# Fitting an antibody to a bacterial glutaredoxin

The starting design is an antibody Fv that sits against a helix and neighbouring loops of a bacterial glutaredoxin. All structures and outcomes here are a model's predictions, with nothing measured at the bench.

Target: MLKIEIYTKKTCPYCHQAKDFLNKKGVAFQEISIDNSKIKRQEMIERAGSKTVPQIFINDKPIGGYDDLLSLDNQKKLNTFGL

Starting design: VH: EVQLVESGGGLVQPGGSLRLSCAASGFTFSDSDMNWVRQAPGKGLEWVGEIYDKVDSYTTHYAESVKGRFTISRDDSKNSLYLQMNSLKTEDTAVYYCARLESFPPLLPDPDEYKDPWGQGTTVTVSS VL: DIVMTQTPLSLSVTPGQPASISCKSSQSLVTYMGRINLNWVLQKPGQSPQRLIYEASNRDSGVPDRFSGSGSGTDFTLKISRVEAEDVGVYYCMQNLDHITFGQGTKLEIK

Folding the sequences together gives this model.
């Protein structure tokens, strides 16, 4: 039902913060590491239009990075995505 | 005009070292992932390795045949790509090309930036 | 590693006749978003490689329309409708989905 994907790198502070945020919300998510997969890096760039991590998708819709996730939470709009 | 110019090739004995350089111009080098490709005499093209741009912290990957012996680096302020080759073997004898070879669409709407430039190559000969 | 298998490895063609080169990959070259990571590269005698076709079927700027690429997934073909003397060289298929892998090359000669 609710599908959350986050593209990450190991040495990425905002990635850790984004995962911590989602964990505190009690939601499941799929972490997709691009550290050892050029295929997944290419996939992220195509889907997001960006080379930066994190990139967060909710039901295949691009949310952006950690700052964008926080912005939606601060605007109380995360429930419109099923969170 | 997009250009890549390799240099630093030469004759070296097995076990020796060489450092190749590639000077880039005519495109935004700092936004490009870069590759080294080689071609042994009379043989086909073989990928050597890659280096990502600054966004991915200049992460490198190598073909198994050179891993641990070759190191790719870059200096974006000089629009330059490098290949440090150590513990050279006779099977490393080849013409070495630098190339962009990106696998994703251009981030800009200019189709000329989607071109895939190759340099002229520099020859490395490893022989006793 | 993605293995690229190219056939034939050598091709001798009478001028004006068609030529066809096959390339097979060990796994699909299609991304999640449907983009095809297959390229054709030509190396003319004494020259550096140059890309002819990207994303399986798109000709680079300046490439004559007698060159055409087709295929998806794991099976790809480069066709030259009427071979000319300037087409002599070695043709490589190249995948750029997972690092870079080249086919063995097809040497095209005029007989």

Antibody residues carry H: for the heavy chain or L: for the light, and target residues have no prefix. Numbering is sequential along each chain, not by an antibody scheme.

The heavy chain meets the target's basic residues with acids: H:Asp33 pairs with Arg41, H:Glu50 with Lys38, H:Asp53 with Lys51, and H:Asp56 with Lys9 and Arg41. CDR-H3 reaches Gln42, Ile45 and Lys51. On the light chain, CDR-L1 covers Glu43, Glu46 and Arg47, while CDR-L3 rests on Lys38 and Ile39. Each trial mutates the best design so far, the incumbent, and is compared with it.

## Trial 1: H:Val55→Glu, H:Asp56→Tyr, H:Phe104→Thr, L:Met33→His

H:Val55 touches Lys9, Lys51 and Thr52, and H:Asp56 pairs with Lys9 and Arg41. H:Phe104 lies against Ile45 and Lys51, and L:Met33 against Glu46 and Arg47. What happens when all four change?

The variant ranks far worse, and the model cannot place it reliably. Lost salt bridges and lost hydrophobic bulk are both plausible causes, but cannot be separated.

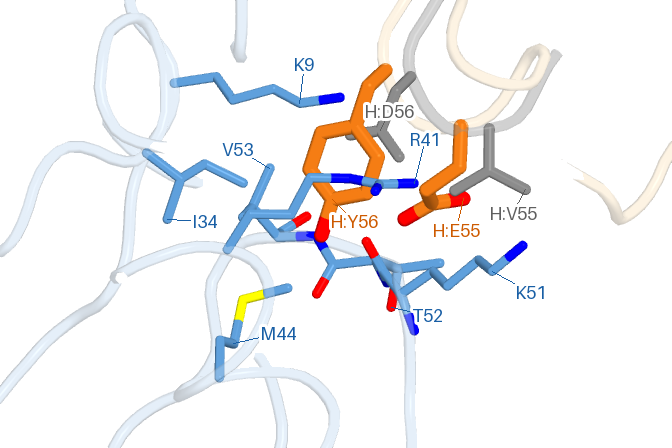
H:Asp56→Tyr and H:Val55→Glu, overlaid on the earlier pose near Lys9, Arg41 and Lys51, with old side chains gray, new ones orange and target residues blue. The close-ups each come from a single predicted structure, whose polar contacts are dashed; only those that persist from model to model count as bonds in the text.

## Trial 2: H:Glu50→Asp, H:Val55→Tyr, H:Asp56→Tyr, H:Phe104→Leu

H:Glu50, the partner of Lys38, is shortened. Tyrosines replace the residues facing Lys9, Arg41, Lys51 and Thr52, and leucine replaces the ring on Ile45. How does this combination fare?

It is a poorer predicted binder, with no dependable pose. Shortening one acid and removing another may weaken charge pairing, though any of the mutations could contribute.

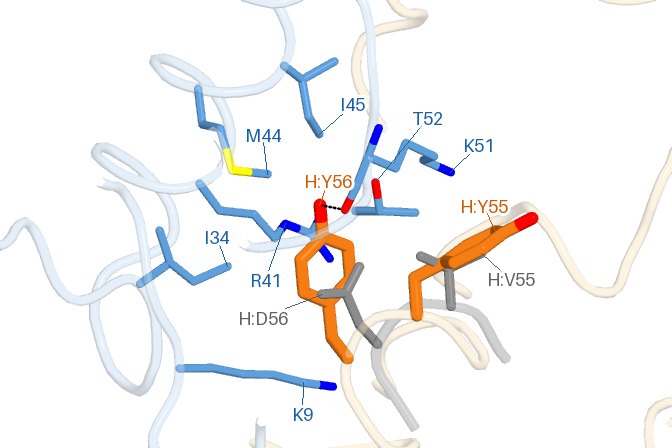
H:Asp56→Tyr and H:Val55→Tyr beside Lys9, Arg41, Lys51 and Thr52.

## Trial 3: H:Asp33→Gly, H:Phe104→Leu, L:Thr31→Ile, L:Asp98→Gly

H:Asp33 pairs with Arg41, H:Phe104 covers Ile45 and Lys51, L:Thr31 hydrogen-bonds to Glu46, and L:Asp98 touches Ile39. What do glycines and aliphatic side chains do here?

The modelled interface deteriorates sharply, leaving the pose uncertain. The replacements cannot make polar side-chain bonds, and the glycines may loosen their loops, but no single cause is isolated.

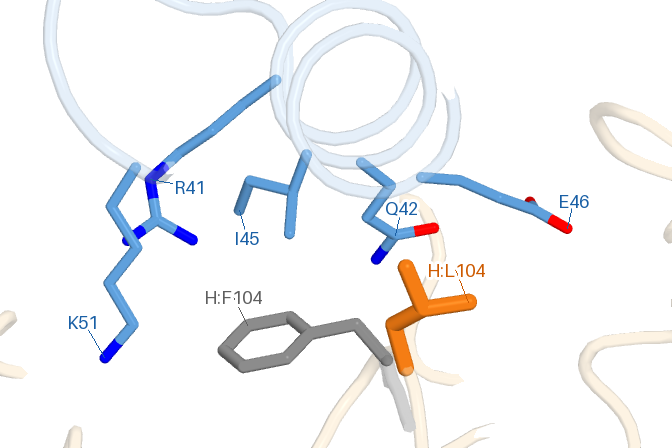
H:Phe104→Leu with Gln42, Ile45 and Lys51.

## Trial 4: H:Asp33→Ile

H:Asp33 forms a salt bridge with Arg41. What if it alone becomes hydrophobic?

By the model, this variant is less likely to bind, and its placement is unreliable. Isoleucine cannot offset the arginine's charge, which suggests that the acid matters.

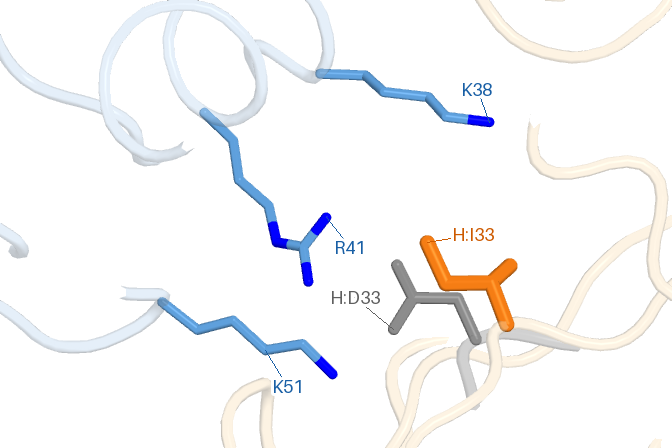
H:Asp33→Ile near Lys38, Arg41 and Lys51.

## Trial 5: H:Ser103→Lys

The small H:Ser103 hydrogen-bonds to Gln42. How does a long, positive side chain compare?

It ranks worse. The lysine finds no lasting partner on the target, and although H:Glu102 gains a salt bridge with Lys38, that apparently fails to make up for the lost hydrogen bond.

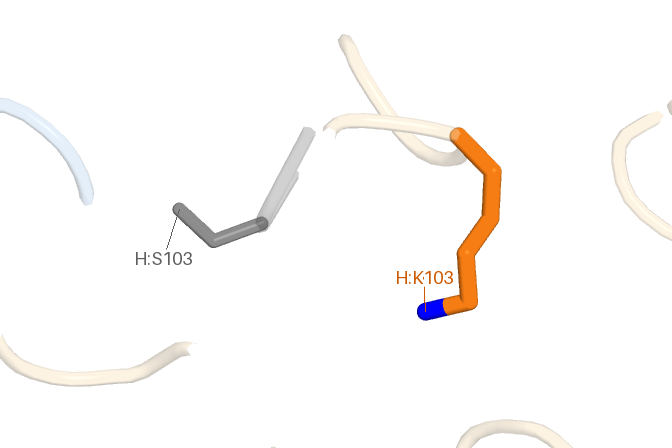
H:Ser103→Lys, with the old binder overlaid on the new pose and no target residue near enough to draw.

## Trial 6: H:Pro105→Arg, L:Asp98→Trp

H:Pro105 has no consistent target contact, while L:Asp98 rests on Ile39. What comes of enlarging both?

The result is a far poorer predicted binder, with no trustworthy pose to explain why. The proline may shape CDR-H3, the tryptophan may be too bulky, or the more positive charge may suit this basic surface badly.

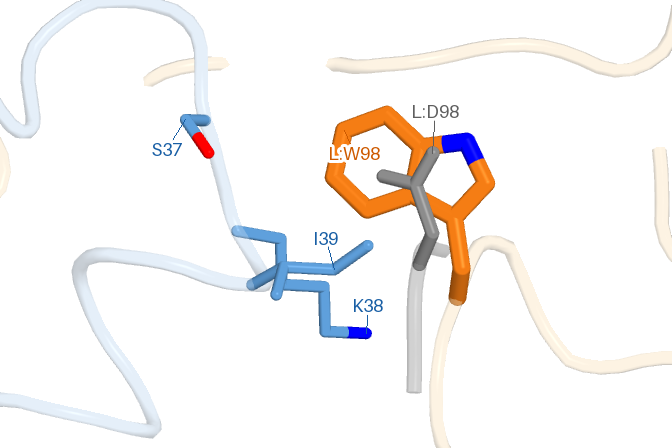
L:Asp98→Trp beside Ser37, Lys38 and Ile39.

## Trial 7: H:Asp33→Glu

The incumbent is still the starting design, with H:Asp33 paired to Arg41. Does an extra methylene make a difference?

The modelled interface improves, and the mutation is carried forward. H:Glu33 keeps the Arg41 salt bridge and also pairs with Lys38. Together with the isoleucine result, this suggests that the position needs negative charge and benefits from reach.

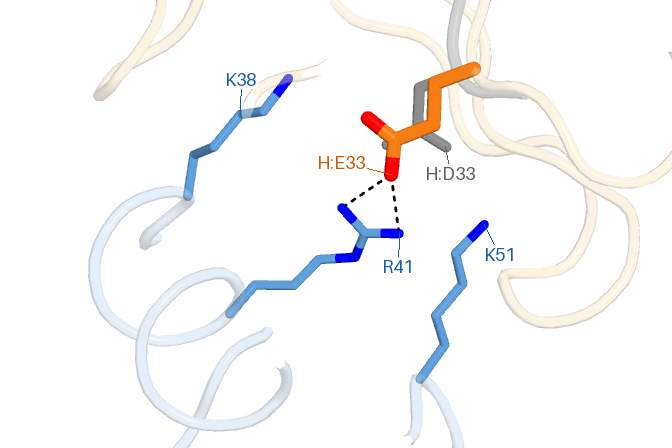
H:Asp33→Glu near Lys38, Arg41 and Lys51.

## Trial 8: H:Phe104→Tyr, L:Leu97→Tyr

H:Phe104 contacts Ile45 and Lys51, and L:Leu97 contacts Ile39. How does tyrosine serve at both sites?

The pair ranks better and joins the incumbent. H:Tyr104 retains the old contacts, touches Gln42 and hydrogen-bonds to Lys51. L:Tyr97 stays on Ile39, and H:Leu107 settles against Ile45. Adding a hydroxyl while keeping the ring may suit the mixed surface under CDR-H3, though either mutation could supply the gain.

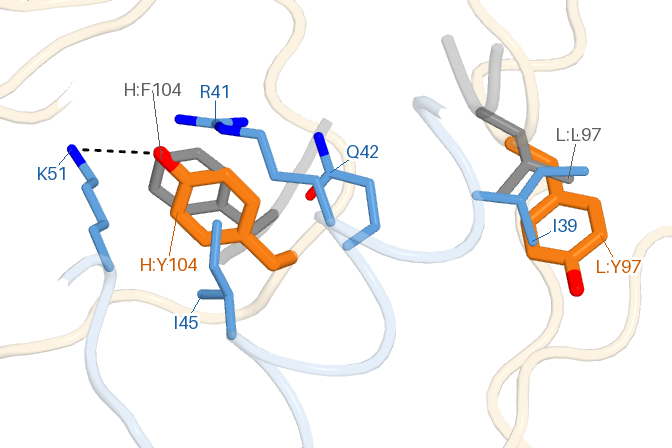
H:Phe104→Tyr and L:Leu97→Tyr with Ile39, Gln42, Ile45 and Lys51.

## Trial 9: H:Glu50→Arg, H:Asp56→Asn, L:Met33→Ile, L:Arg35→Tyr

Salt bridges link H:Glu50 to Lys38, H:Asp56 to Lys9 and Arg41, and L:Arg35 to Glu46. L:Met33 lies over Glu46 and Arg47. What follows from replacing them together?

Binding is predicted to be much weaker, and no clear pose emerges. Disrupted charge pairing is the likely reason, since these mutations reverse or neutralize charges that complement the target.

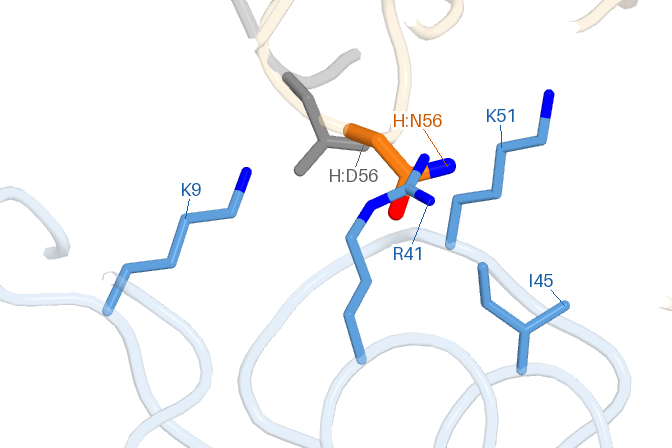
H:Asp56→Asn, overlaid on the earlier pose near Lys9, Arg41, Ile45 and Lys51.

## Trial 10: L:Arg35→Pro

L:Arg35 lies along Glu46 and pairs with its charge. What does proline do in its place?

The design ranks worse. Proline makes no persistent target contact, and H:Ser103 and H:Leu107 lose their packing against Gln42 and Gly49, respectively. L:Tyr32 gains a backbone hydrogen bond to Glu46 and L:Tyr97 reaches Gln42, but the lost salt bridge and packing seem to matter more.

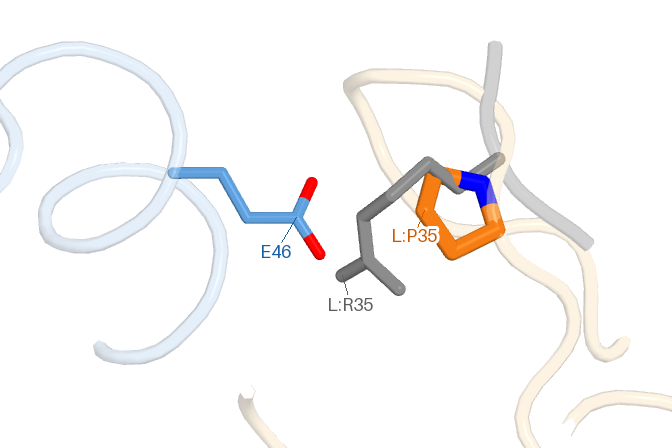
L:Arg35→Pro beside Glu46.

## Trial 11: H:Pro106→Phe

H:Pro106 sits in CDR-H3 without regularly touching the target. How does an aromatic ring fare there?

It gives a better predicted binder, which becomes the incumbent. H:Phe106 lies against Ile45 and Glu46, probably burying more of the helix's nonpolar surface.

The surroundings shift too. H:Glu33 pairs with Lys51, H:Tyr104 hydrogen-bonds to Arg41, and L:Thr31 presses against Glu46. Meanwhile H:Glu50 and H:Asp56 lose packing against Lys38 and Arg41, respectively, and H:Ser103 loses its hydrogen bond to Gln42.

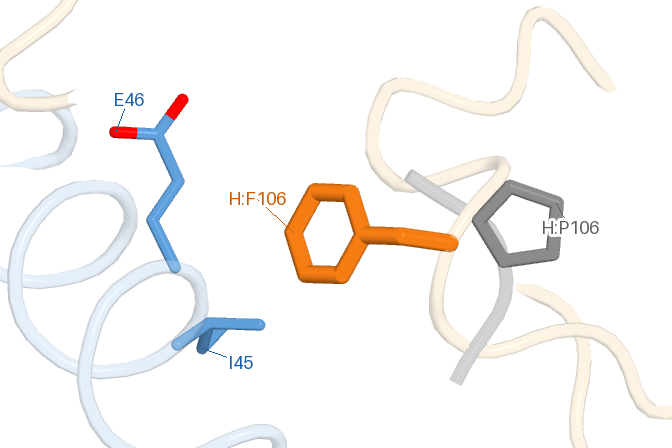
H:Pro106→Phe with Ile45 and Glu46.

## Trial 12: H:Val55→Ile, H:Asp110→Asn, L:Asp98→Glu, L:His99→Asp

H:Val55 now touches Lys51 and Thr52, L:Asp98 touches Ile39, and L:His99 touches Lys38. H:Asp110 has no regular target partner. What is the net effect of changing them?

The variant is predicted to bind more tightly, and all four mutations are kept. L:Asp99 forms a salt bridge with Lys38, H:Ile55 keeps the packing and makes a backbone hydrogen bond to Lys9, and L:Glu98 stays on Ile39. H:Asn110 remains unengaged.

Nearby, H:Tyr52 hydrogen-bonds to Arg41, H:His61 meets Lys38, and L:Thr31 meets Gln42. The new charge pair is an appealing explanation, but the trial does not isolate it.

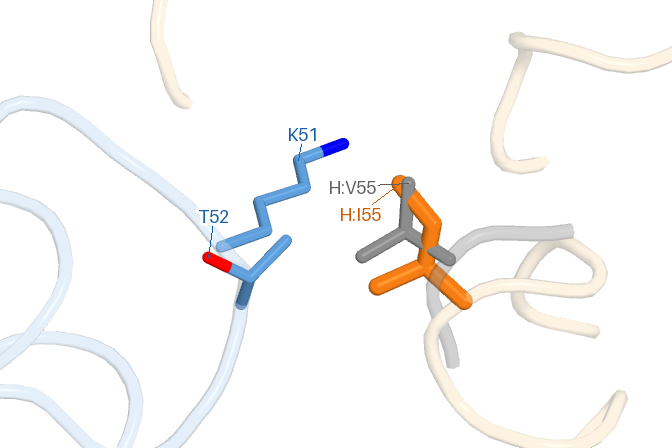
H:Val55→Ile beside Lys51 and Thr52.

## Trial 13: H:Ile55→Glu, L:Glu98→Trp

H:Ile55 rests against Lys51 and Thr52, and L:Glu98 against Ile39. What about an acid beside the lysine and a large ring beside Ile39?

The design ranks far worse. H:Glu55 keeps its Lys9 and Thr52 contacts but leaves Lys51. L:Trp98 stays on Ile39 and adds a backbone hydrogen bond to Lys38. However, the salt bridges from H:Asp53 to Lys51 and from L:Asp99 to Lys38 disappear, so the cost probably comes from disturbing neighbours.

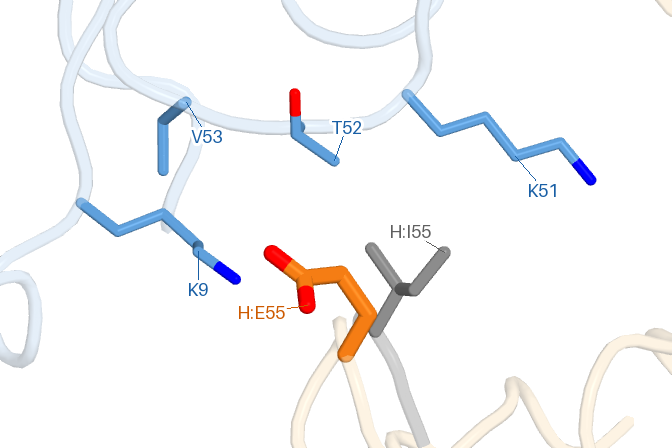
H:Ile55→Glu near Lys9, Lys51, Thr52 and Val53.

## Trial 14: L:Tyr32→Phe

L:Tyr32 lies across Glu43 and Arg47, with a backbone hydrogen bond to Glu46. Does its hydroxyl matter?

The ranking is essentially unchanged, so the incumbent keeps tyrosine. Phenylalanine makes the same contacts, suggesting that the ring and backbone do the work.

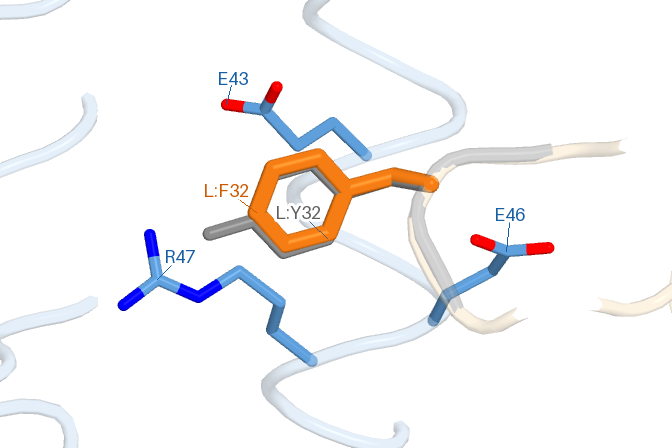
L:Tyr32→Phe with Glu43, Glu46 and Arg47.

## Trial 15: H:Tyr52→Arg

H:Tyr52 leans on Arg41 and hydrogen-bonds to it. How does arginine compare?

Predicted binding weakens. H:Arg52 still touches Arg41, but the hydrogen bond is gone and like charges now sit close together, presumably repelling each other.

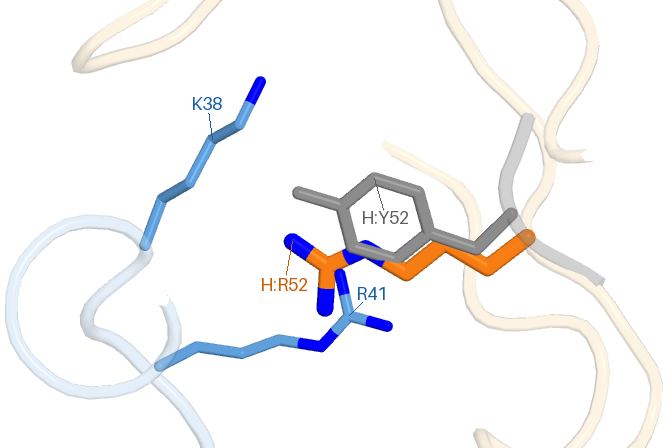
H:Tyr52→Arg near Lys38 and Arg41.

## Trial 16: H:Glu50→Gln, H:Tyr52→Trp

H:Glu50 pairs with Lys38, and H:Tyr52 hydrogen-bonds to Arg41. What happens with an amide and a larger ring?

The modelled interface deteriorates. H:Gln50 offers Lys38 a hydrogen bond in place of the salt bridge, while H:Trp52 touches Lys38 and Arg41 without the tyrosine's hydrogen bond. Either polar loss could outweigh the added packing.

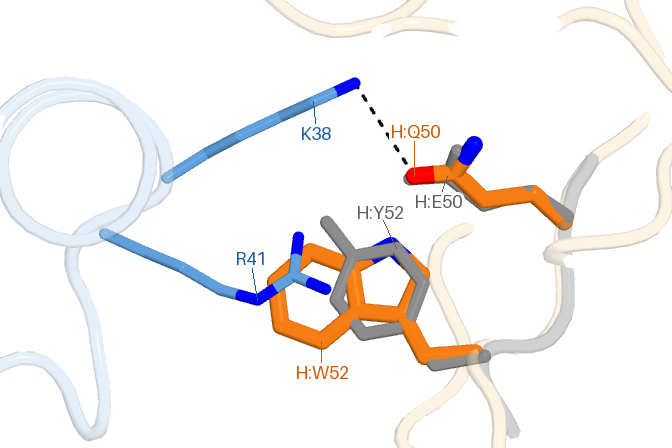
H:Tyr52→Trp and H:Glu50→Gln near Lys38 and Arg41.

## Trial 17: H:Lys115→Leu, L:Glu98→Asp

H:Lys115 makes no sustained target contact, and L:Glu98 rests on Ile39. What results from making the first hydrophobic and shortening the second?

The model rates this variant less likely to bind. L:Asp98 only grazes Lys38 and Ile39, and the backbone hydrogen bonds from H:Ile55 to Lys9 and from L:Tyr32 to Glu46 are lost. Shorter reach may contribute, but the local contacts do not explain those distant losses, and H:Leu115 could act indirectly.

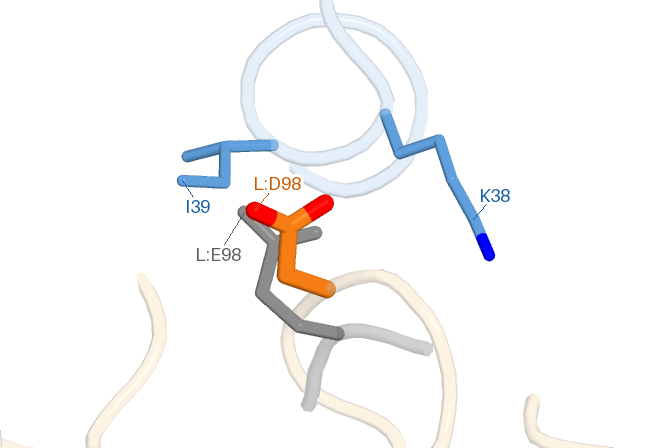
L:Glu98→Asp beside Lys38 and Ile39.

## The resulting design

The best design is the one from trial 12, which ranks far better than the start and has a confidently predicted interface. Its heavy chain carries H:Asp33→Glu, H:Val55→Ile, H:Phe104→Tyr, H:Pro106→Phe and H:Asp110→Asn. Its light chain carries L:Leu97→Tyr, L:Asp98→Glu and L:His99→Asp.

Final design: VH: EVQLVESGGGLVQPGGSLRLSCAASGFTFSDSEMNWVRQAPGKGLEWVGEIYDKIDSYTTHYAESVKGRFTISRDDSKNSLYLQMNSLKTEDTAVYYCARLESYPFLLPNPDEYKDPWGQGTTVTVSS VL: DIVMTQTPLSLSVTPGQPASISCKSSQSLVTYMGRINLNWVLQKPGQSPQRLIYEASNRDSGVPDRFSGSGSGTDFTLKISRVEAEDVGVYYCMQNYEDITFGQGTKLEIK

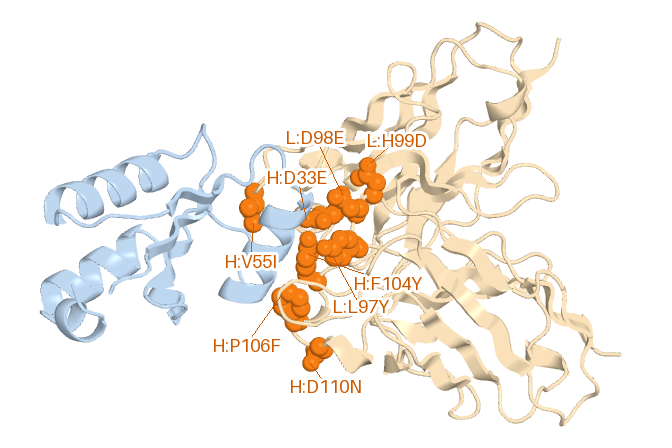
The whole final complex, with the target pale blue, the binder pale orange and side chains that differ from the start as orange spheres.

## What this target wants from a binder

Above all, the predictions favor acids that reach the target's basic patch. In the final model, H:Glu33 pairs with Arg41 and Lys51, H:Glu50 and L:Asp99 with Lys38, H:Asp53 with Lys51, and H:Asp56 with Lys9 and Arg41. Amid these acids, H:Tyr52 offers Arg41 a neutral ring and a hydrogen bond. Glu46 calls for the opposite charge, supplied by L:Arg35 with polar support from L:Thr31.

They also favor aromatic and aliphatic cover for the exposed isoleucines: H:Tyr104, H:Phe106 and H:Leu107 around Ile45, and L:Tyr97 on Ile39 beside the long side chain of L:Glu98. The branched H:Ile55 fits against Lys51 and Thr52, and either tyrosine or phenylalanine serves at L:32.

The predictions disfavor removing salt-bridging charges, placing a positive charge beside Arg41, and putting lysine at H:103. Glutamate at H:55 and tryptophan at L:98 appear only in much poorer predicted binders, though neither is tried alone. A side chain that seems to match its nearest target residue still has to leave the neighbouring charge pairs in place.